A nanobody against bacterial arsenate reductase

Arsenate reductase is a bacterial enzyme that reduces arsenate to arsenite. The site considered here comprised a helical stretch bearing serine, alanine, leucine and charged side chains, together with neighbouring loops rich in arginine. All structures and effects on binding described below were predicted by computation, and none was measured.

Target sequence: MSETLRIYHNARCSKSRAACALVREQGFEPEVVEYLKSPPSRSELAELLRKLGMPAVSIVRKGEDIYKSEYQGRELNEEQWLDAVVKHPILIERPIVVRGERAVVARPPERVLELLRD

Starting nanobody sequence: QVQLQESGGGLVQPGGSLRLSCAASGRNLRGSYLGWFRQAPGKGREFVASILWLGGDTDYTDSVKGRFTISRDNAKNTMYLQMNNLKPEDTATYYCARDNDEDDIFDERGYDHWGQGTQVTVSS

A model of the two together, with the target as the first chain:
């Protein structure tokens, strides 16, 4: 019994949809978390970043209107970026896929396949 | 590099049918979305339908549901839009495009590699 595969999902995002489809094509049923409707807590986000091995700024979507209006051109530290992403979940890069202690940003979507092997 | 070419447009009476094709050249589209957009004179491009190339996942704008069907033929690297029961308000230039990494599948900003367009005119 392997750990449940979780996908932090945005249904409007092509890469997020493709990641879900790839996982299901391989015979897995992911736990889908619509993070804009059920945003991760600060501690959950910190745990995601730990599993990814990535700083918060690296998962910030810089094309979003809120990034451009509030954050563009600013030098924030790690704690400040965590605060920004918690406040504005739209900033979270998607999809993030987690299985146990492993996680990837599935861009391209095929990166989810890395998590399907035990 | 992906290149897209639309075809199959034309003049048709209300209630008629047309099938649009979008021939894609280039790489494996398996993890990609392709979409149909349309642009009426004096308006912006609006979402019509999308399909995940992997298969099975399609979406339609409300005004075309039940009348339009999007499909693809993996062997021919071609996406189709079957348009039935056409109405005057369906008159537009129809474009196909491939998803990008920036925005959502229902907005033109989520797509690039736009084709040249094919005209559909529905009039009596």
């Amino acid at each position: 019994m392997s750990e449940t595969l979780r996908i932090y999902h945005n249904a409007r995002c092509s890469k997020s949809r493709a990641a879900c489809a790839l996982v299901r094509e391989q015979g897995f049923e992911p736990e889908v978390v619509e993070y804009l409707k059920s945003p991760p807590s600060r501690s959950e986000l910190a745990e995601l970043l730990r599993k990814l091995g990535m700083p918060a700024v690296s998962i910030v979507r810089k094309g979003e209107d809120i990034y451009k209006s509030e954050y563009q051109g600013r030098e924030l530290n790690e704690e400040q970026w965590l605060d920004a992403v918690v406040k504005h979940p739209i900033l979270i890069e998607r999809p993030i896929v987690v299985r146990g202690e492993r996680a990837v940003v599935a861009r391209p979507p095929e990166r989810v396949l890395e998590l399907l092997r035990d | 590099q992906v290149q897209l070419q639309e075809s199959g447009g034309g003049l048709v009476q209300p209630g008629g049918s047309l099938r649009l094709s979008c021939a894609a050249s280039g790489r494996n589209l398996r993890g990609s979305y392709l979409g149909w957009f349309r642009q009426a004179p004096g308006k912006g491009r609006e979402f019509v339908a999308s399909i995940l190339w992997l298969g099975g996942d399609t979406d339609y704008t409300d005004s075309v549901k039940g009348r339009f069907t999007i499909s693809r033929d993996n062997a021919k690297n071609t996406m189709y839009l079957q348009m039935n029961n056409l109405k005057p308000e369906d008159t537009a230039t129809y474009y196909c495009a491939r998803d990008n990494d920036e925005d959502d599948i229902f907005d033109e900003r989520g797509y690039d590699h736009w084709g040249q367009g094919t005209q559909v005119t529905v009039s009596s």

Residues are numbered sequentially along each chain, without an antibody numbering scheme, and every substitution was in the binder. At the outset, the binder's CDR1 and CDR2 loops lay along the target helix from Ser14 to Glu25, while CDR3 reached the target's Arg12, Ser14, Lys15, Arg17, Arg61 and Arg107. Each round began from the best design so far.

The first round tested p.Leu52Val in CDR2, under which predicted binding was impaired. Leucine had rested on the target's Ala18, whereas valine met Ser14. The binder's Leu54 shifted from Ala21 to Ala18, and its Arg30 exchanged Glu25 for Glu110. The shorter side chain apparently altered how the loops sat on the helix, and leucine was retained.

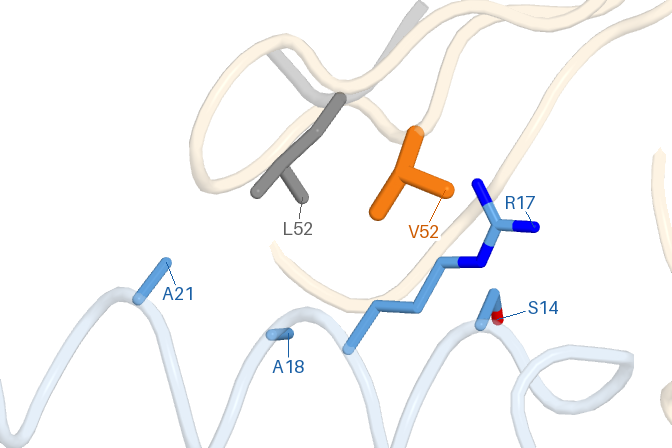
The p.Leu52Val substitution near target Ser14, Arg17, Ala18 and Ala21, with the old side chain gray, the new one orange and target residues blue. Only one of the repeated predictions is pictured each time, with dashes for its possible hydrogen bonds; the discussion ignores those that don't recur across predictions.

As a result of p.Asp57Trp in CDR2 and p.Phe106His in CDR3, predicted affinity fell sharply. Aspartate had formed a salt bridge with the target's Arg17, and phenylalanine had lain against Arg12. The variant could not be placed reliably on the target, so its contacts were unknown. Both substitutions were discarded.

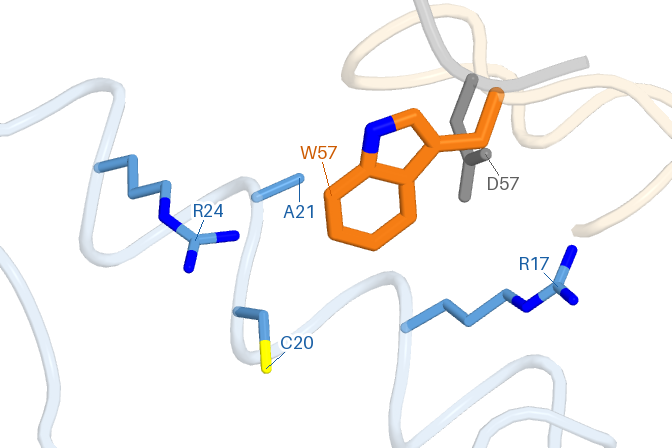
The p.Asp57Trp substitution beside target Arg17, Cys20, Ala21 and Arg24.

The pair p.Leu54Arg in CDR2 and p.Asp99Trp in CDR3 greatly reduced modelled affinity and was dropped. Leucine had covered the target's Ala21, Leu22 and Glu25, while aspartate had hydrogen-bonded to Ser14 and paired with Lys15. No dependable arrangement of the complex emerged. Charge on a largely nonpolar patch or bulk beside Ser14 could each have been responsible.

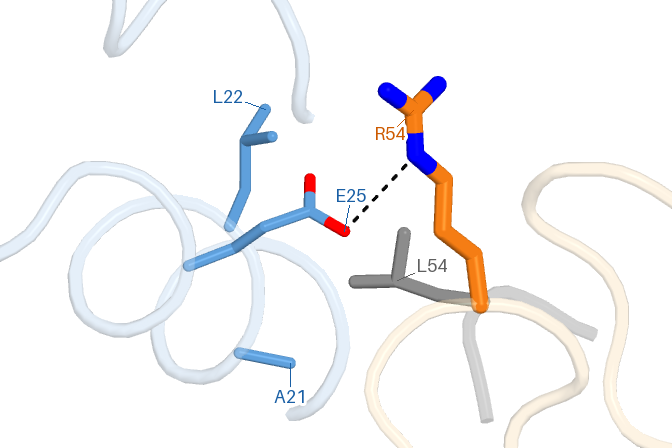
The p.Leu54Arg substitution facing target Ala21, Leu22 and Glu25.

In the variant with p.Asp57Trp alone, predicted recognition was poorer than in the best design so far. Tryptophan gave up the salt bridge to the target's Arg17 and only grazed Ala21 and Arg24, so aspartate stayed. The decline was smaller than in the second round, suggesting that histidine at binder position 106 had added to that loss.

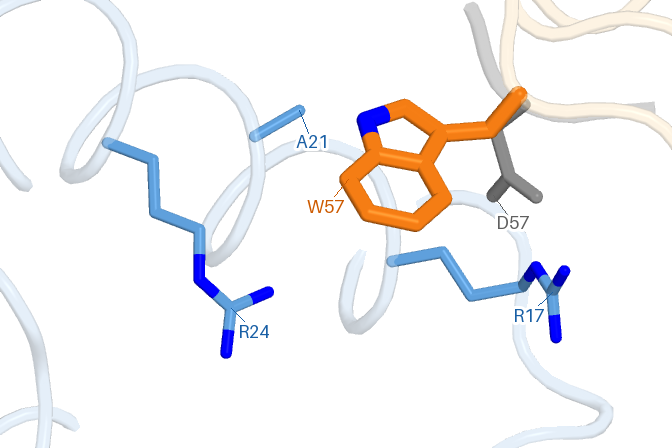
The p.Asp57Trp substitution among target Arg17, Ala21 and Arg24.

Under p.Gly31Arg in CDR1, computed binding was essentially preserved. Glycine had made only glancing contact with the target's Ala18, Pro109 and Glu110. Arginine lay against Leu22 and Glu110 and paired with Glu25, but the binder's Arg30 switched from Glu25 to Glu110, and its Leu54 lost Ala21 and Leu22. Gains and losses seemed to cancel, and arginine was not adopted.

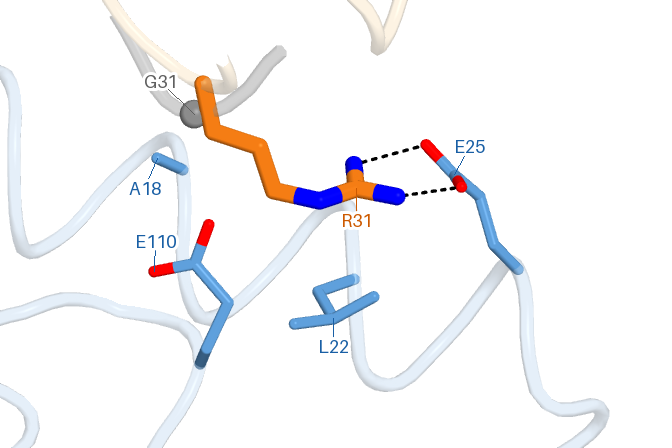
The p.Gly31Arg substitution with target Ala18, Leu22, Glu25 and Glu110.

With p.Asp57Glu in CDR2 and p.Ile105Glu in CDR3, expected affinity decreased steeply. Aspartate had paired with the target's Arg17, and isoleucine had nestled against Ser14 and Arg17 while its backbone bonded to that of Arg12. The new complex was too uncertain to interpret. Burying a carboxylate in place of isoleucine may have been costly even among arginines, although neither change was tested alone. Neither was kept.

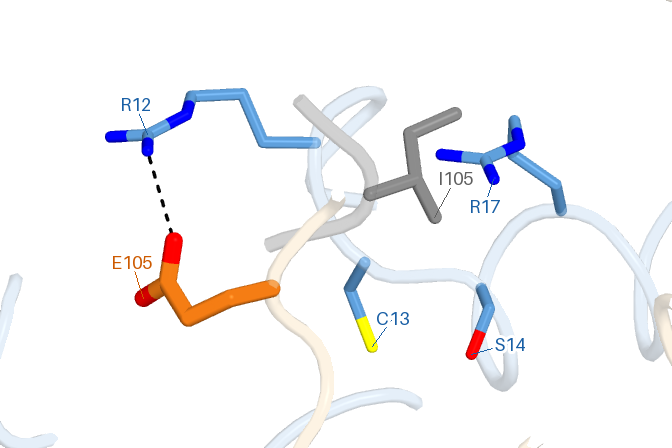
The p.Ile105Glu substitution near target Arg12, Cys13, Ser14 and Arg17.

The CDR3 substitutions p.Asp104Ser and p.Ile105Asn together reduced predicted affinity. Serine lost aspartate's salt bridge to the target's Arg12 and merely brushed Ser14. Asparagine still met Ser14 and hydrogen-bonded to Arg17, but lacked isoleucine's backbone bond to Arg12. The binder's Asp59 also parted from Arg17, and its Glu102 from Arg61. The hold on these arginines had apparently loosened, and the pair was set aside.

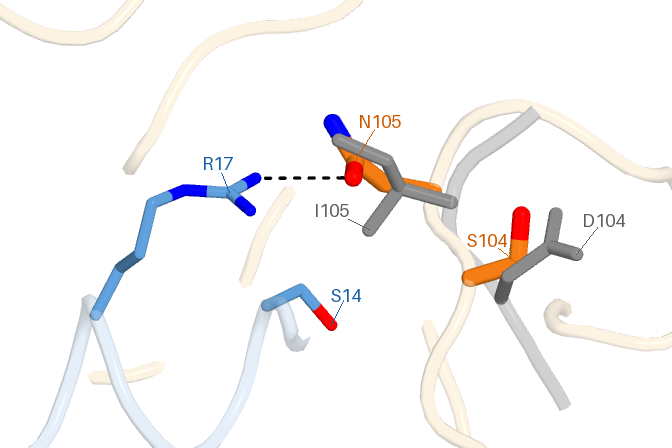
The p.Asp104Ser and p.Ile105Asn substitutions near target Ser14 and Arg17, with the old binder laid onto the new pose.

In the variant combining p.Leu52Met and p.Asp57Tyr in CDR2, modelled recognition was poorer than in the best design so far. Methionine extended leucine's contact with the target's Ala18 to Arg17 and Ala21. Tyrosine lay on Ala21 in place of the salt bridge to Arg17, and the binder's Leu54 lost Glu25. Extra nonpolar contact seemingly did not compensate, and both were rejected.

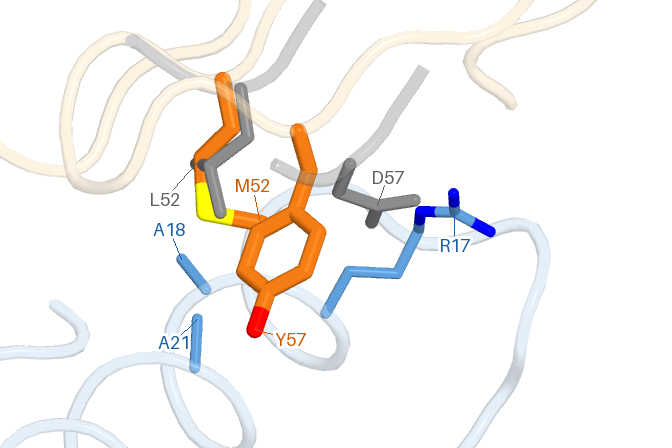
The p.Leu52Met and p.Asp57Tyr substitutions against target Arg17, Ala18 and Ala21.

Under p.Gly31Leu in CDR1 and p.Asp107Glu in CDR3, predicted binding was improved. Leucine settled against the target's Leu22 and Glu110, filling space that glycine had left open. Glutamate, a methylene longer than aspartate, formed a salt bridge with Arg12 where there had been no lasting contact. Either could have supplied the gain, and both were carried forward.

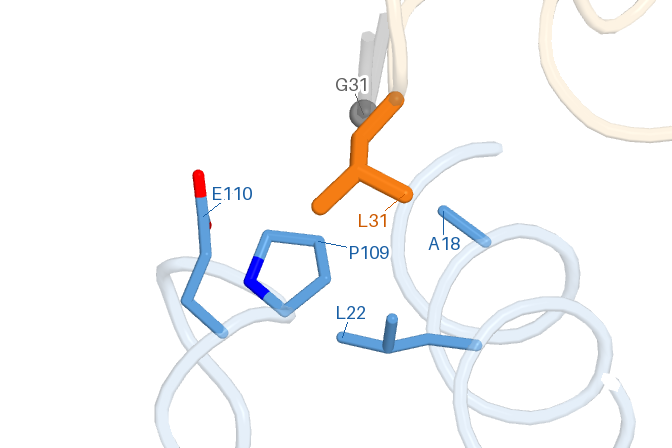
The p.Gly31Leu substitution with target Ala18, Leu22, Pro109 and Glu110.

As a result of p.Leu31Asn, computed affinity decreased greatly. Asparagine hydrogen-bonded to the target's Glu110 but surrendered leucine's packing there and on Leu22, and the backbone of the binder's Asn100 let go of Lys15. A short polar group probably suited this spot less than leucine or the long hydrocarbon stem of arginine, though that hardly accounted for so large a fall. Leucine remained.

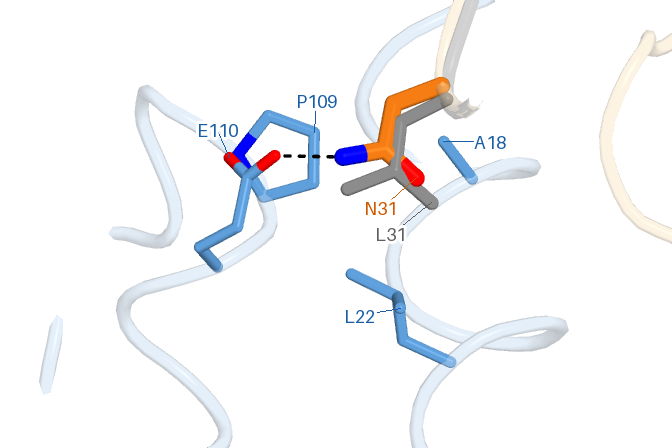
The p.Leu31Asn substitution with target Ala18, Leu22, Pro109 and Glu110.

The combination of p.Tyr33Gln in CDR1 and p.Asp99Pro in CDR3 enhanced predicted affinity. Both new residues still touched the target's Ser14, but tyrosine's contacts with Arg17 disappeared, as did aspartate's bonds to Ser14 and Lys15. Elsewhere in the binder, Leu52 gained Arg17, Asn28 bonded to Glu110, and Asp103 traded Arg94 for the Ser14 backbone, while Leu31 lost Leu22. Proline may have stiffened CDR3 favourably, but the contacts offered no clear explanation. Both substitutions were kept.

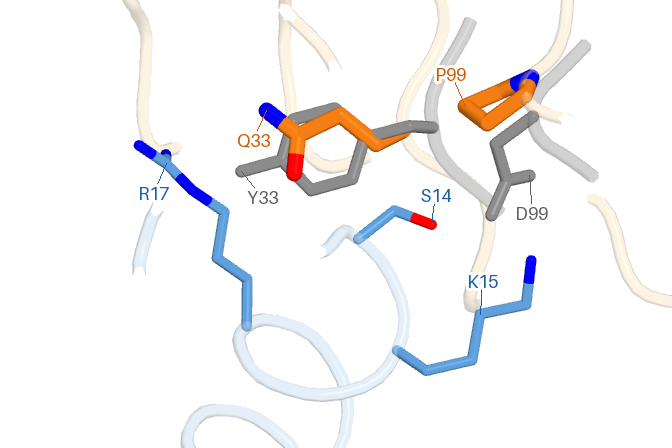
The p.Tyr33Gln and p.Asp99Pro substitutions near target Ser14, Lys15 and Arg17.

In the p.Leu54Phe variant, expected recognition was poorer than in the best design so far. The ring covered the same target residues as leucine, Ala21, Leu22 and Glu25, while the binder's Asn28 lost its bond to Glu110. A rigid aromatic group may have fitted the helix less comfortably, and it was not retained.

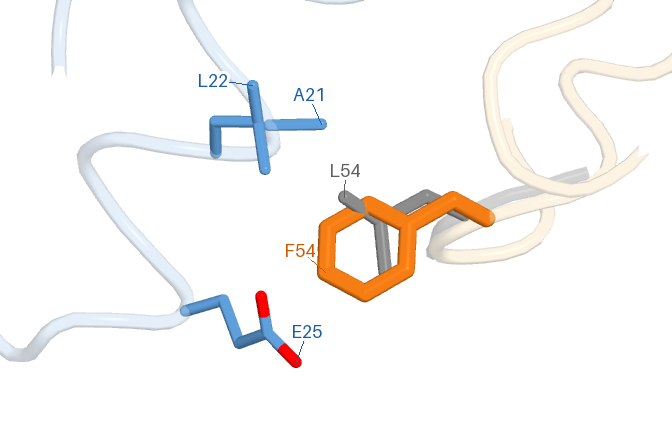
The p.Leu54Phe substitution facing target Ala21, Leu22 and Glu25.

Under p.Leu52Met in CDR2 and p.Asp104Leu in CDR3, modelled binding was impaired. Methionine matched leucine's contacts with the target's Arg17 and Ala18, but the new Leu104 only skimmed Arg12 and Arg94. The binder's Asp103 gained Arg107 and its Leu31 regained Leu22, while its Asn100 lost Lys15. Losing aspartate's salt bridge to Arg12 was a plausible but unproven cause, and the pair was abandoned.

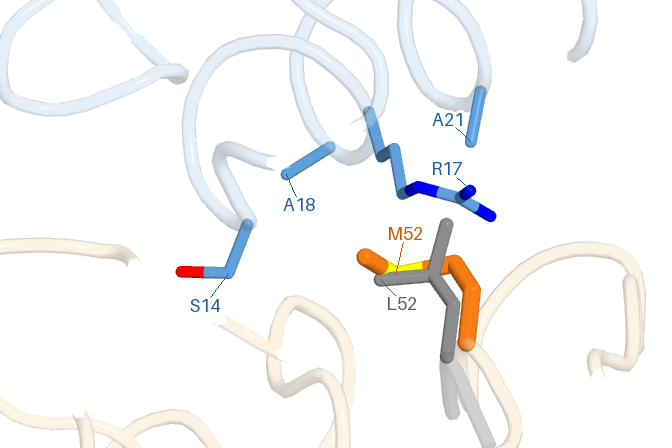
The p.Leu52Met substitution near target Ser14, Arg17, Ala18 and Ala21.

As a result of p.Glu102Tyr in CDR3, predicted affinity increased. Glutamate had engaged the target's Arg61 through its backbone. Tyrosine kept that bond, added a backbone bond to Arg94, lay across Gly63 and Glu64, and hydrogen-bonded to Glu64. The binder's Arg109 also paired with Asp65, its Asp103 bonded to the Lys15 backbone, and its Leu31 returned to Leu22. A neutral ring presumably suited this acidic loop better than another carboxylate, and tyrosine was carried forward.

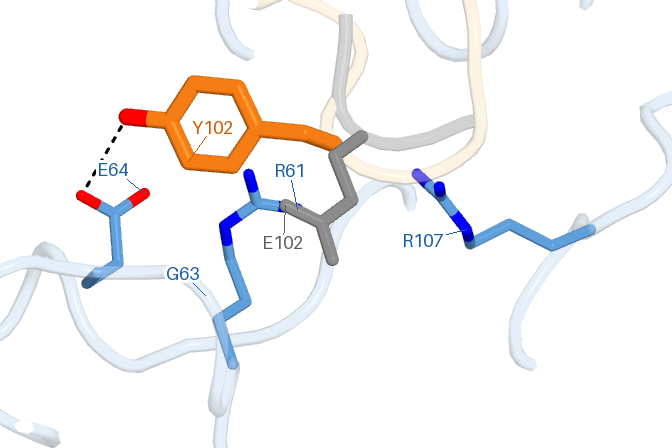
The p.Glu102Tyr substitution beside target Arg61, Gly63, Glu64 and Arg107.

The p.Leu54Ile substitution was about neutral with respect to computed affinity. Isoleucine covered the target's Ala21, Leu22 and Glu25 as leucine had, suggesting that aliphatic character and size mattered more than branching. The binder's Asp101 came near the like-charged Glu93 without evident net cost. Leucine stayed.

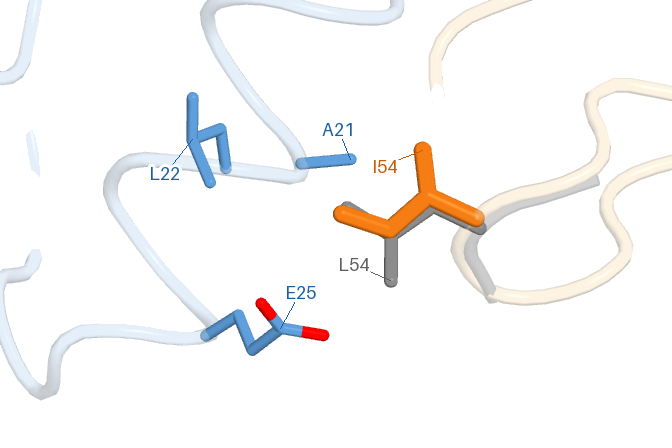
The p.Leu54Ile substitution facing target Ala21, Leu22 and Glu25.

In the p.Asn100Asp variant, predicted recognition was roughly equal to that of the best design so far. Both residues at this CDR3 position bonded to the target's Lys15 through the backbone, which probably explained why the added charge mattered little. Asparagine was retained.

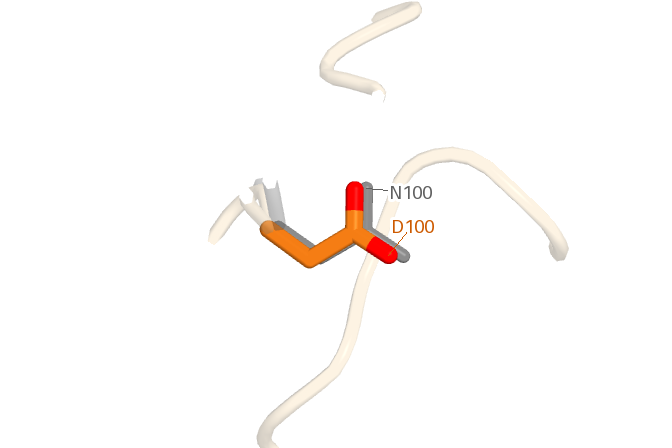
The p.Asn100Asp substitution, with no target residue close enough to be drawn.

Under p.Asn28Ser in CDR1 and p.Leu54Ile in CDR2, expected binding was largely preserved. Asn28 no longer had a persistent partner on the target, and serine found none either. Isoleucine again reproduced leucine's contacts with the target's Ala21, Leu22 and Glu25. Neither was adopted.

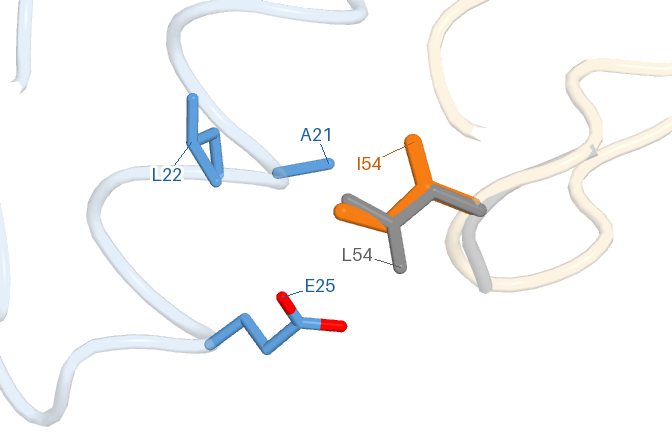
The p.Leu54Ile substitution against target Ala21, Leu22 and Glu25.

With p.Asn28Tyr, predicted affinity held about level. Despite its greater reach, tyrosine made no more lasting contact with the target than asparagine had, suggesting that this position lay at the margin of the interface. Asparagine stayed.

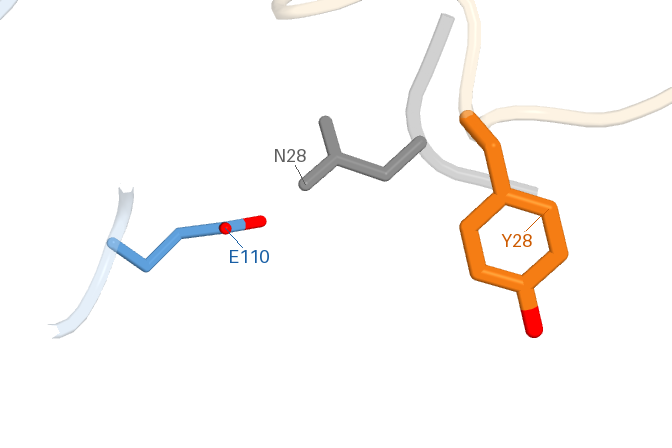
The p.Asn28Tyr substitution near target Glu110.

The best design overall carried p.Gly31Leu, p.Tyr33Gln, p.Asp99Pro, p.Glu102Tyr and p.Asp107Glu. Its interface was modelled with confidence, and it was predicted to bind far better than the starting nanobody.

Final nanobody sequence: QVQLQESGGGLVQPGGSLRLSCAASGRNLRLSQLGWFRQAPGKGREFVASILWLGGDTDYTDSVKGRFTISRDNAKNTMYLQMNNLKPEDTATYYCARPNDYDDIFEERGYDHWGQGTQVTVSS

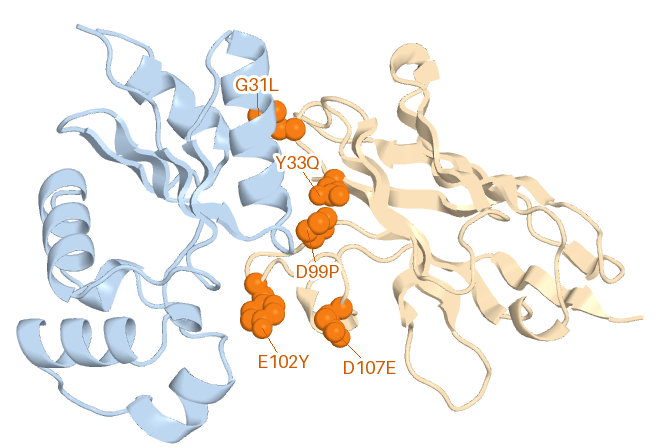
The whole final complex, with the target pale blue, the binder pale orange and the side chains that differ from the start as orange spheres.

Along the target helix, the predictions favoured medium-sized aliphatic side chains: leucine at binder position 31 against Leu22 and Glu110, leucine at 52 over Arg17 and Ala18, and leucine or isoleucine at 54 over Ala21, Leu22 and Glu25. Salt bridges flanked this patch, from the binder's Arg30 to Glu25 and from its Asp59 to Arg17. Gln33 and Pro99 of the binder were favoured as a pair beside the target's Ser14.

In CDR3, the favoured design surrounded the target's Arg12 with acidic Asp104 and Glu107 and nonpolar Ile105 and Phe106. The binder's Asp103 engaged Ser14 and Lys15, its Asp101 paired with Arg107, and its Arg109 with Asp65. Tyrosine at binder position 102, lying across the target's Gly63 and Glu64, was the one substitution that improved predicted binding when tested alone.

The predictions argued against asparagine at binder position 31, valine at 52, phenylalanine at 54 and aromatic residues at 57, although Asp57 had no steady salt bridge in the final complex. Replacing the binder's Asp104, Ile105 or Phe106 also appeared unfavourable, but only in combined substitutions. The changes tried at positions 28 and 100 made little predicted difference.